# Mutating a nanobody against a bacterial SCP2 domain-containing protein

The target, an SCP2 domain-containing protein from bacteria: MAVQFLSDEFMTQATAQLNNSDAFKTAISGLTLDVQFIVTDVPDGDTINYALTIADGNAEMSLTTLPDFDASITSAYETATSISRGELNTQMAFMTGKIKIGGNPSKLIMHQNVFVEFANALKTMDVEYAA

The starting nanobody, numbered sequentially along the chain: QVQLVESGGGVVQTGDSLMLSCTVSGHISNIIMMGWFRQTPRKQREFVAAIITLNDRTIYGNSVKGRFTVSRDNAKNMVYLRMNSLKPEDTAVYFCAVFERSDDPFAWPFGYSYWGQGTQVTVSS

Predicted starting complex, target first:
């Protein structure tokens, strides 16, 4: 069933996919990690803030602004949708500055396997994008 | 294939400077970031510094910012770490790493990494 990109339903399904992925669950074992995502220039909106929180062998995605986080990832909405559709390589987005990293970069760099498995777990979701 | 060989480690005194070098061989056009990590006997590997190959922008770990400088020489396929104002806490095995571009469009910004064997830096009181 298709869900709107970055909607409440998207976060619910993403959370389920992450916690049902054996590879992702292995990657987050023993890890406490809080990542704030900030999506700017949303059509007809302002900013979407969502978070990935990892603790006690589980992960949750939610539409929230964390009071504290280990690291943040900022991108424009067009960048985020292009990456989600497979139209823009995330590494090229990072290299060209379309993805900006804040907070403690060590937390993201040292846990790259978590983000690889994050992307793999979410790859199968049926997602709709704003036109 | 990418291969990495570190050099320049050694024993120095508190306050000294040291420069580490890493020779990177193989197909360098696929590398998006090059950097340095360190590991002490006690703890997990710590990020030190990195340089983005597209535009030479640099990223530093909080404990070394202002004291260490990462740079590279494309003609020689080398990446460097200049370490100034060294402290006993900087004692570690230092590893050179490169991060390869992934063909997977959904890969996160930090793709697969390749690591050298490490070079020991010891900072005496």
């Amino acid at each position: 069933m298709a869900v709107q990109f970055l909607s409440d339903e998207f976060m619910t399904q993403a959370t389920a996919q992450l916690n049902n992925s054996d590879a992702f669950k292995t990657a987050i074992s023993g890890l406490t990690l809080d990542v704030q995502f900030i999506v700017t220039d949303v059509p007809d909106g302002d900013t979407i803030n969502y978070a990935l929180t990892i603790a006690d062998g589980n992960a949750e995605m939610s539409l929230t602004t964390l009071p504290d986080f280990d690291a943040s990832i900022t991108s424009a909405y067009e960048t985020a949708t292009s990456i989600s559709r497979g139209e823009l390589n995330t590494q090229m987005a990072f290299m060209t500055g379309k993805i900006k990293i804040g907070g403690n970069p060590s937390k993201l760099i040292m846990h790259q396997n978590v983000f690889v498995e994050f992307a793999n777990a979410l790859k199968t979701m049926d997602v709709e994008y704003a036109a | 294939q990418v291969q990495l060989v570190e050099s320049g480690g050694g024993v120095v005194q508190t306050g000294d400077s040291l420069m580490l070098s890493c020779t990177v061989s193989g197909h360098i056009s696929n590398i998006i970031m090059m950097g340095w990590f360190r590991q002490t006997p006690r703890k997990q590997r710590e990020f030190v510094a990195a340089i983005i190959t597209l535009n030479d922008r640099t990223i530093y770990g909080n404990s070394v910012k202002g004291r260490f400088t990462v740079s590279r020489d494309n003609a020689k396929n080398m990446v460097y770490l200049r370490m100034n104002s060294l402290k006993p806490e900087d004692t570690a095995v230092y590893f050179c790493a490169v991060f390869e571009r992934s063909d997977d469009p959904f890969a996160w910004p930090f793709g697969y990494s390749y690591w050298g064997q490490g070079t020991q830096v010891t900072v005496s009181s």

All structures and effects on binding are computed predictions, and none has been tested experimentally.

## Isoleucine 32 to valine, proline 109 to glutamine

This mutant versus the starting design, our baseline: weaker predicted binding. Binder Ile32, in CDR1, packs against target Gln91 and Met95, while binder Pro109, in CDR3, rests on target Phe94. Valine shortens the first side chain, and glutamine replaces a rigid ring with a flexible polar group. Either could loosen the fit, but the mutant cannot be placed reliably. The baseline stands.

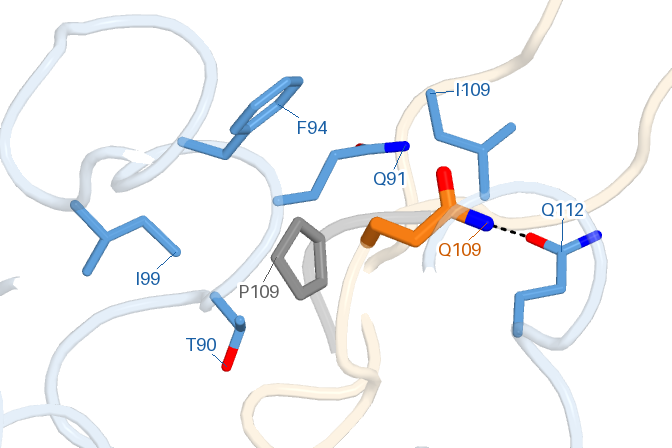
Proline 109 to glutamine near target Thr90, Gln91 and Phe94, with the old side chain gray, the new one orange and target residues blue. Dashes in these pictures mark polar contacts in a single prediction; the text follows the consensus of the predictions, so the two can differ.

## Alanine 107 to phenylalanine, glycine 111 to leucine, tyrosine 112 to phenylalanine

With these CDR3 mutations assessed together, the binder is predicted to outperform the baseline. Binder position 107 trades a backbone hydrogen bond to target Thr90 for packing on target Gln91. Leu111 keeps glycine's backbone bond to target Gln112 and adds side-chain contact, and the new phenylalanine at 112 grazes the same residue. Extra buried surface may explain the gain, though no single mutation can be credited. All three enter the baseline.

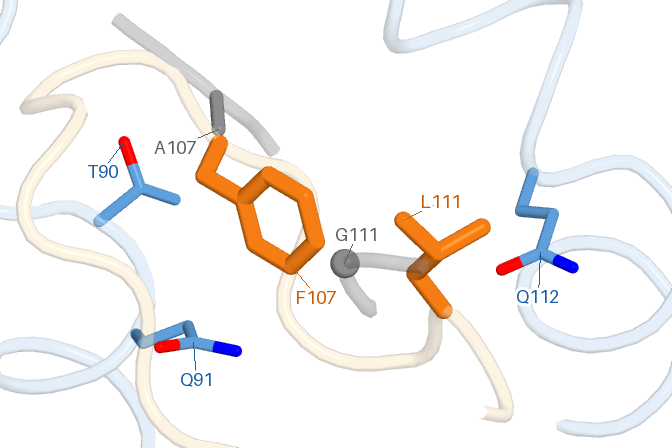
Alanine 107 to phenylalanine and glycine 111 to leucine, with target Thr90, Gln91 and Gln112.

## Arginine 101 to leucine, phenylalanine 107 to alanine

With this pair in place, predicted binding is stronger than for the baseline. Binder Arg101 only brushes target Gln91, whereas leucine packs against both Gln91 and Met92, plausibly a better match for methionine's nonpolar side chain. The restored Ala107 still reaches target Gln91, so that contact needs no ring. Both mutations are kept, despite some lost backbone hydrogen bonds elsewhere in CDR3.

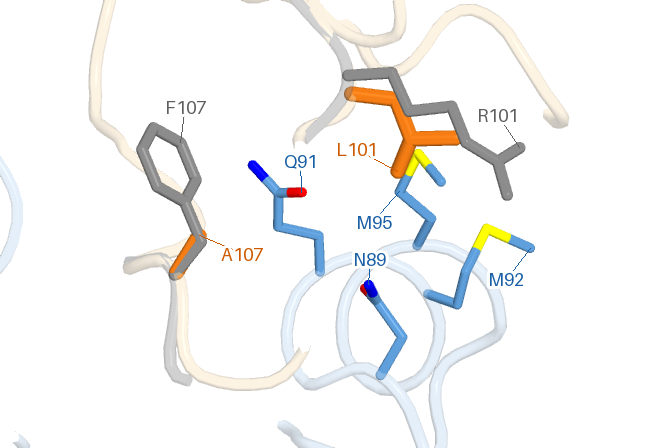
Arginine 101 to leucine and phenylalanine 107 to alanine, with target Asn89, Gln91, Met92 and Met95.

## Isoleucine 59 to proline, aspartate 104 to serine

Computationally, the binder carrying these mutations binds very unfavorably compared with the baseline, and its position on the target is uncertain. Binder Ile59, in CDR2, covers target Phe94, Ile101 and Pro105, while Asp104 hardly meets target Asn89. Proline is the likelier culprit, since it removes a branched hydrophobic side chain and constrains the backbone. Neither mutation is kept.

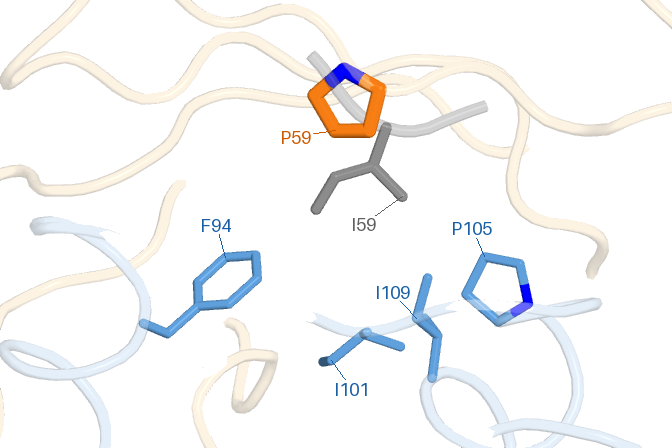
Isoleucine 59 to proline, with target Phe94, Ile101 and Pro105.

## Arginine 57 to leucine, proline 109 to tyrosine, phenylalanine 112 to tyrosine

The binder bearing this trio is expected to engage the target far less tightly than the baseline does, and no dependable complex emerges. Binder Arg57, in CDR2, hydrogen-bonds to the backbone of target Phe94 and Met95, which leucine's side chain cannot do. Binder Pro109 nestles against target Thr90, Gln91 and Phe94, where tyrosine may not fit. Position 112 has little contact to lose. We keep the baseline.

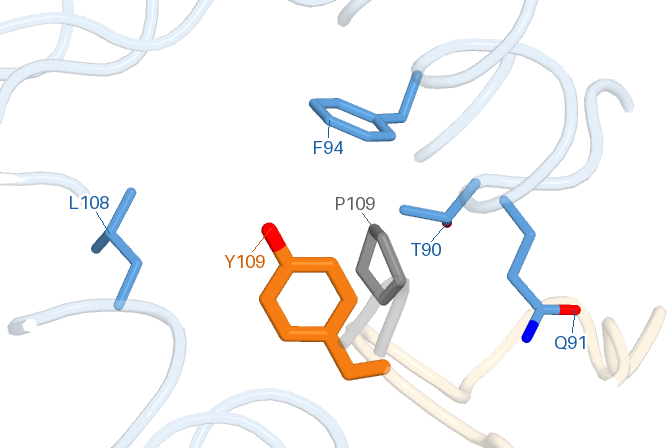
Proline 109 to tyrosine, laid onto the earlier design's pose beside target Thr90, Gln91 and Phe94.

## Isoleucine 32 to serine, proline 105 to leucine, phenylalanine 110 to tyrosine

This mutant versus the baseline: much weaker in the prediction. Binder Ser32 retains target Met95 but loses Gln91. In CDR3, Leu105 packs on target Gly86 and Asn89 but keeps only part of proline's hydrogen bonding to Thr90. Tyr110 stays on target Ile109 and gains a backbone bond to Gln112, yet leaves Phe94 and Leu108, perhaps because a hydroxyl suits that nonpolar patch poorly. The set is dropped.

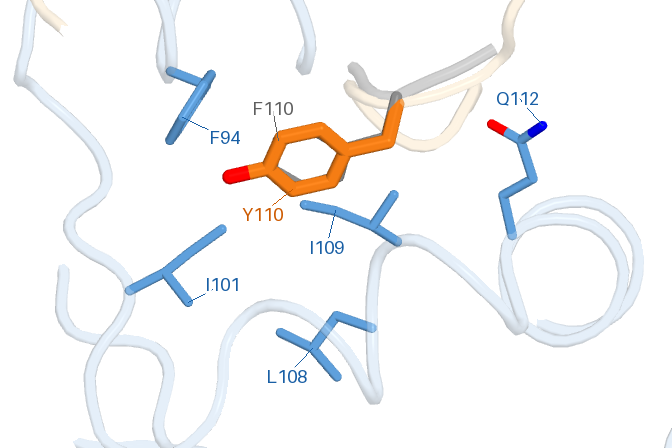
Phenylalanine 110 to tyrosine, with target Phe94, Leu108, Ile109 and Gln112.

## Isoleucine 52 to lysine, glutamate 100 to threonine, phenylalanine 110 to glutamine

Assessed together, these mutations leave a binder predicted to underperform the baseline badly, with no trustworthy placement. Binder Ile52, in CDR2, lies on target Phe94 and Met95, and Phe110 on target Phe94, Leu108 and Ile109. Burying charged or polar groups there would cost them their contact with water, which probably matters more than changing Glu100, a residue that only skims target Gln91. The baseline remains.

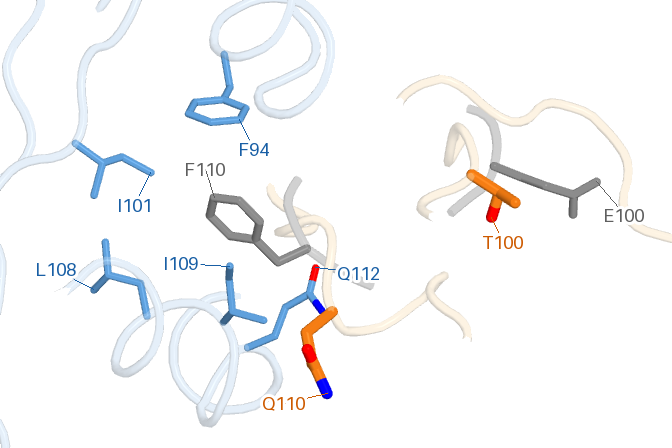
Phenylalanine 110 to glutamine and glutamate 100 to threonine, with target Phe94, Leu108 and Ile109.

## Isoleucine 59 to glutamate, serine 102 to tryptophan

With these mutations in place, modeled binding is far weaker than for the baseline, and the docking is unresolved. Glutamate brings a charge to where binder Ile59 meets nonpolar target Phe94, Ile101 and Pro105. Tryptophan adds bulk where the backbone of binder Ser102 bonds to target Gln91. Both replacements of Ile59 fit a need for hydrophobic packing, although neither comes alone. The pair is discarded.

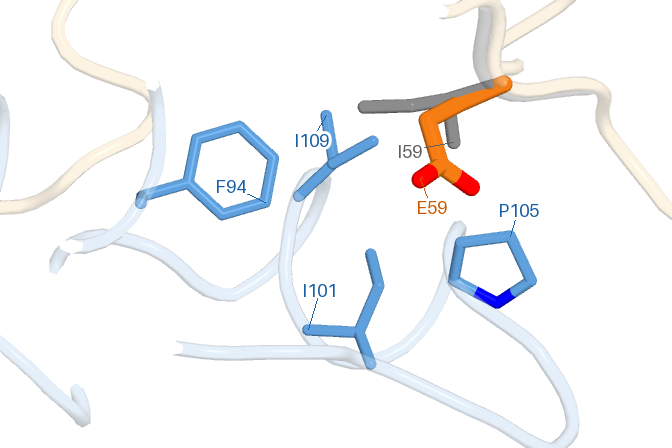
Isoleucine 59 to glutamate, laid onto the earlier design's pose beside target Phe94, Ile101 and Pro105.

## Phenylalanine 99 to isoleucine

Computationally, the binder carrying isoleucine 99 binds far more favorably than the baseline. Direct contact does not explain this, as either side chain only grazes target Gln91. Elsewhere, binder Asp104 gains a salt bridge to target Lys123, binder Met33 reaches target Met95, and binder Pro105 regains target Gly86, while some other packing is lost. Isoleucine at the base of CDR3 may let the loop settle differently. This mutant becomes the baseline.

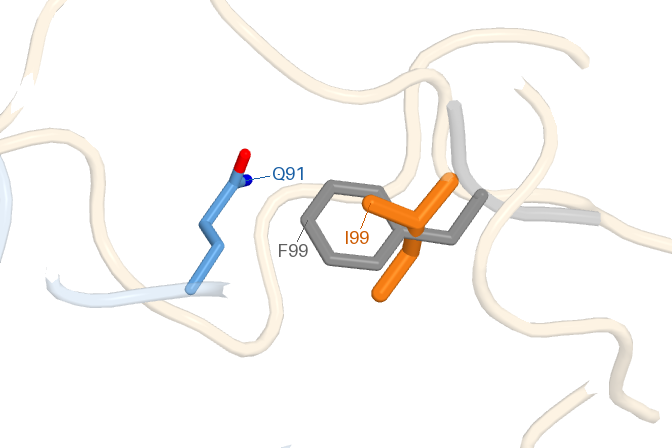
Phenylalanine 99 to isoleucine, with target Gln91.

## Proline 105 to isoleucine

The binder bearing isoleucine 105 is predicted to engage the target about as tightly as the baseline does. It preserves proline's packing on target Gly86 and backbone bonding to Thr90, and adds contact with Leu88 and Asn89. Losses nearby, including binder Phe106 against target Ser84, may offset the addition. Proline stays.

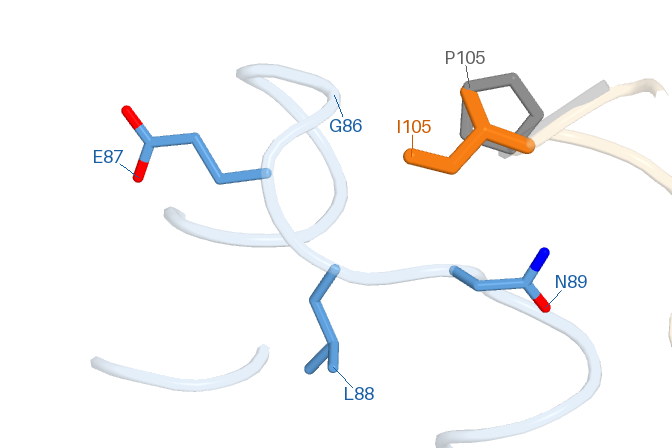
Proline 105 to isoleucine, with target Gly86, Leu88 and Asn89.

## Glutamate 100 to leucine

Leucine 100 versus the baseline: equivalent predicted binding. Both residues make only glancing contact with target Gln91, so the added hydrophobic surface apparently has little to pack against. Binder Phe110 loses contact with target Ile101 without evident cost. Glutamate is retained.

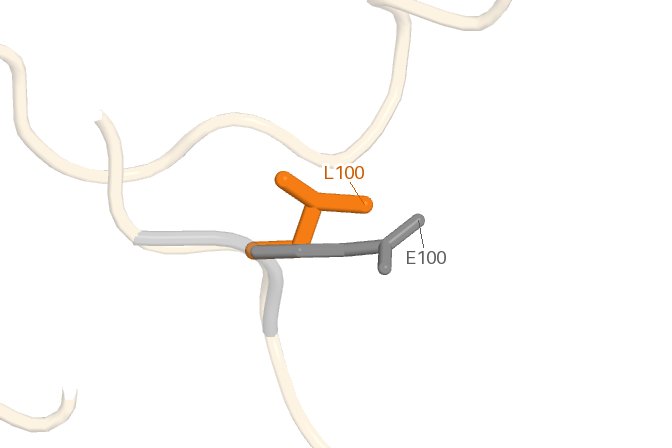
Glutamate 100 to leucine, with no target residue close enough to be drawn.

## Isoleucine 99 to phenylalanine, serine 102 to glycine, phenylalanine 106 to leucine

On assessment, this binder is expected to underperform the baseline by a wide margin. Binder Phe99 now touches target Ile109, but it reverses a mutation that helped on its own. Gly102 keeps the backbone bond to target Gln91 and loses the one to Asn89. Leu106 meets target Ile83 instead of the Ser84, Gly86 and Lys123 covered by phenylalanine. Each could contribute, and none is kept.

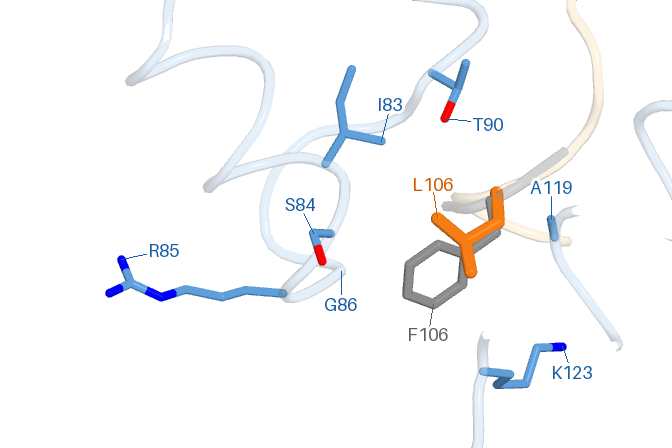
Phenylalanine 106 to leucine, with target Ile83, Ser84, Gly86 and Lys123.

## Phenylalanine 110 to isoleucine, phenylalanine 112 to glycine

With this pair in place, computed binding is much weaker than for the baseline. Binder Ile110 holds target Phe94 and Ile109 but misses Ile101 and Leu108, suggesting that the patch needs size as well as hydrophobicity. Gly112 loses the backbone bond to target Gln112, and the salt bridge to target Lys123 also disappears. Both phenylalanines stay.

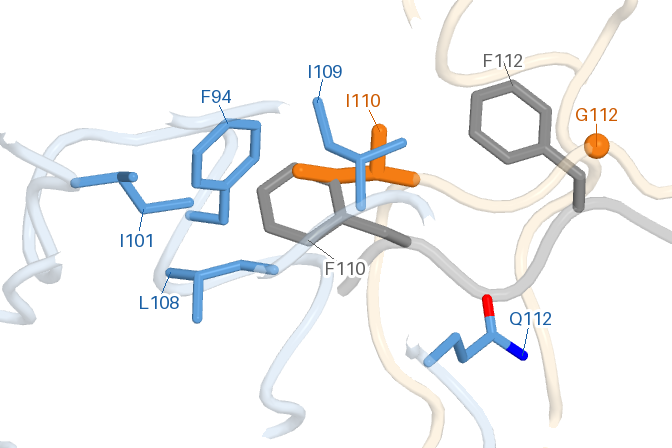
Phenylalanine 110 to isoleucine and phenylalanine 112 to glycine, with target Phe94, Ile101, Leu108, Ile109 and Gln112.

## Leucine 54 to alanine, phenylalanine 106 to leucine, alanine 107 to serine

Computationally, the binder carrying this trio binds unfavorably compared with the baseline. Shortening binder Leu54, in CDR2, removes its packing on target Thr96. Leu106 touches target Ile83 and Lys123 but again misses Ser84 and Gly86, while Ser107 meets target Gln91 as alanine does. The lost packing at 54 and 106 is the likelier cause. The baseline is unchanged.

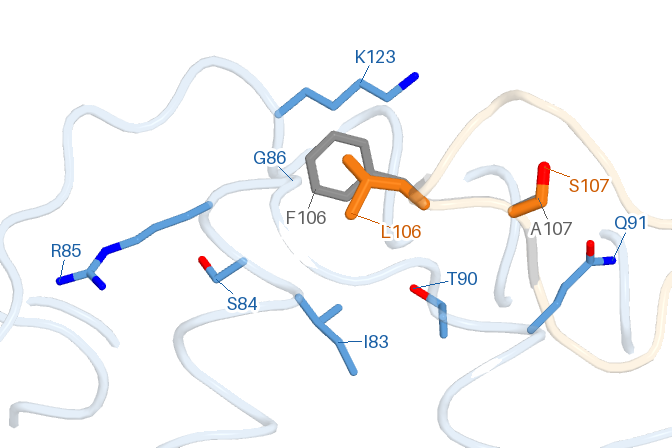
Phenylalanine 106 to leucine and alanine 107 to serine, with target Ile83, Ser84, Gly86, Gln91 and Lys123.

## Serine 102 to tyrosine, proline 105 to glycine, proline 109 to threonine

The binder bearing these mutations is modeled to engage the target far less tightly than the baseline does. Binder Tyr102 preserves the backbone bonds to target Asn89 and Gln91. Gly105, however, loses target Gly86 and the bonds to Thr90, and Thr109 gives up proline's packing on target Thr90, Gln91 and Phe94. The salt bridge goes too. Removing both prolines may leave CDR3 too flexible, and the mutant is set aside.

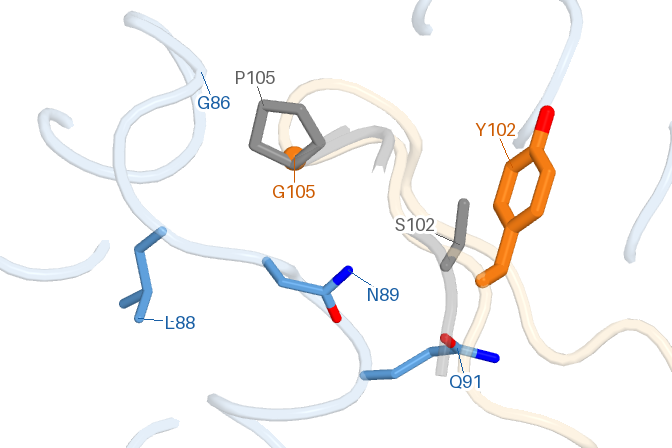
Proline 105 to glycine and serine 102 to tyrosine, with target Gly86, Asn89 and Gln91.

## Phenylalanine 106 to tyrosine

Tyrosine 106 versus the baseline: about equal in predicted binding. The ring still packs on target Ser84, Gly86 and Lys123, and the hydroxyl adds hydrogen bonds to the backbone of Ser84 and Gly86. These may merely replace bonds to water. Together with the leucine mutants, this suggests that the ring is what matters. Phenylalanine remains.

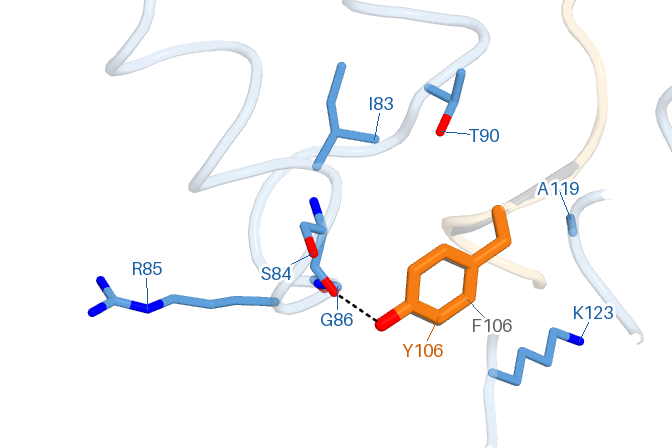
Phenylalanine 106 to tyrosine, with target Ser84, Gly86 and Lys123.

## Arginine 57 to histidine, glutamate 100 to aspartate, aspartate 104 to serine

Evaluated as a set, these mutations give a binder predicted to underperform the baseline. Binder His57, shorter than arginine, loses the bonds to the backbone of target Phe94 and Met95. Ser104 exchanges the salt bridge with target Lys123 for a backbone bond to Asn89. Asp100 stays marginal, so the lost polar contacts probably account for the decline. None is adopted.

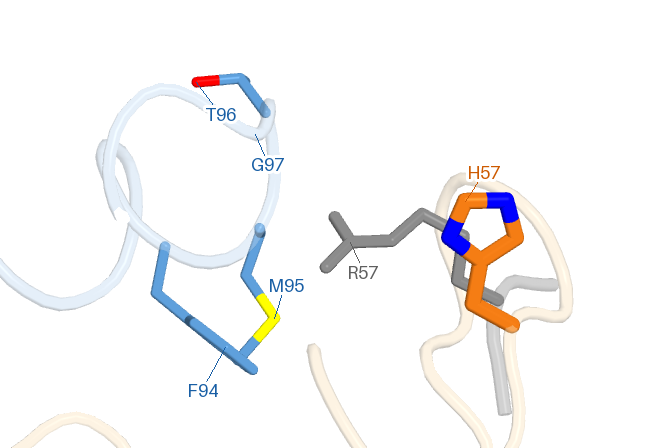
Arginine 57 to histidine, with target Phe94, Met95 and Thr96.

## The final design and what the target wants

The best design carries phenylalanine 99 to isoleucine, arginine 101 to leucine, glycine 111 to leucine and tyrosine 112 to phenylalanine. It is predicted to bind far better than the start, with a confidently modeled interface.

Its sequence: QVQLVESGGGVVQTGDSLMLSCTVSGHISNIIMMGWFRQTPRKQREFVAAIITLNDRTIYGNSVKGRFTVSRDNAKNMVYLRMNSLKPEDTAVYFCAVIELSDDPFAWPFLFSYWGQGTQVTVSS

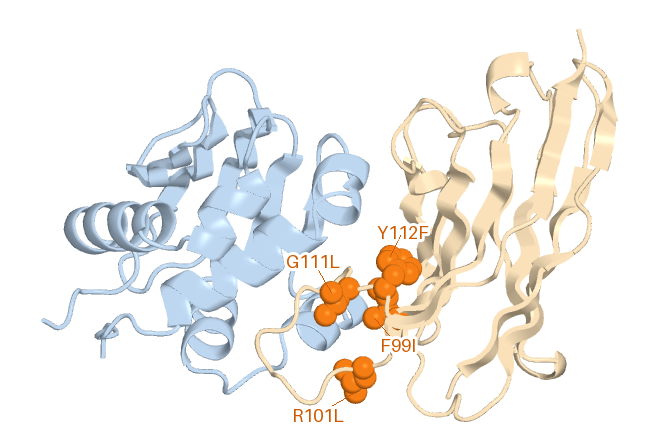
The final complex, with the target pale blue, the binder pale orange and side chains that differ from the start as orange spheres.

The predictions favor hydrophobic cover over the target's Phe94, Met95, Leu108 and Ile109. Binder Ile32, Met33, Ile52, Ile59, Pro109 and Phe110 supply much of it, with Leu101 on target Met92. Binder Trp108, against target Leu108, Gln112 and Phe115, and framework Phe37, Arg45 and Phe47, around target Met110, extend the interface but are never varied.

Around this core, the models favor an aromatic ring at binder position 106, proline or isoleucine at 105, arginine at 57 to reach the target's backbone, and aspartate at 104 opposite target Lys123. Isoleucine is strongly preferred to phenylalanine at 99, apparently indirectly, while position 100 accepts glutamate or leucine.

The predictions argue against polar or charged groups on the hydrophobic patch, smaller side chains at 106 or 110, and replacing binder Pro109. These cautions come from combined mutations, so the cost of each alone remains uncertain.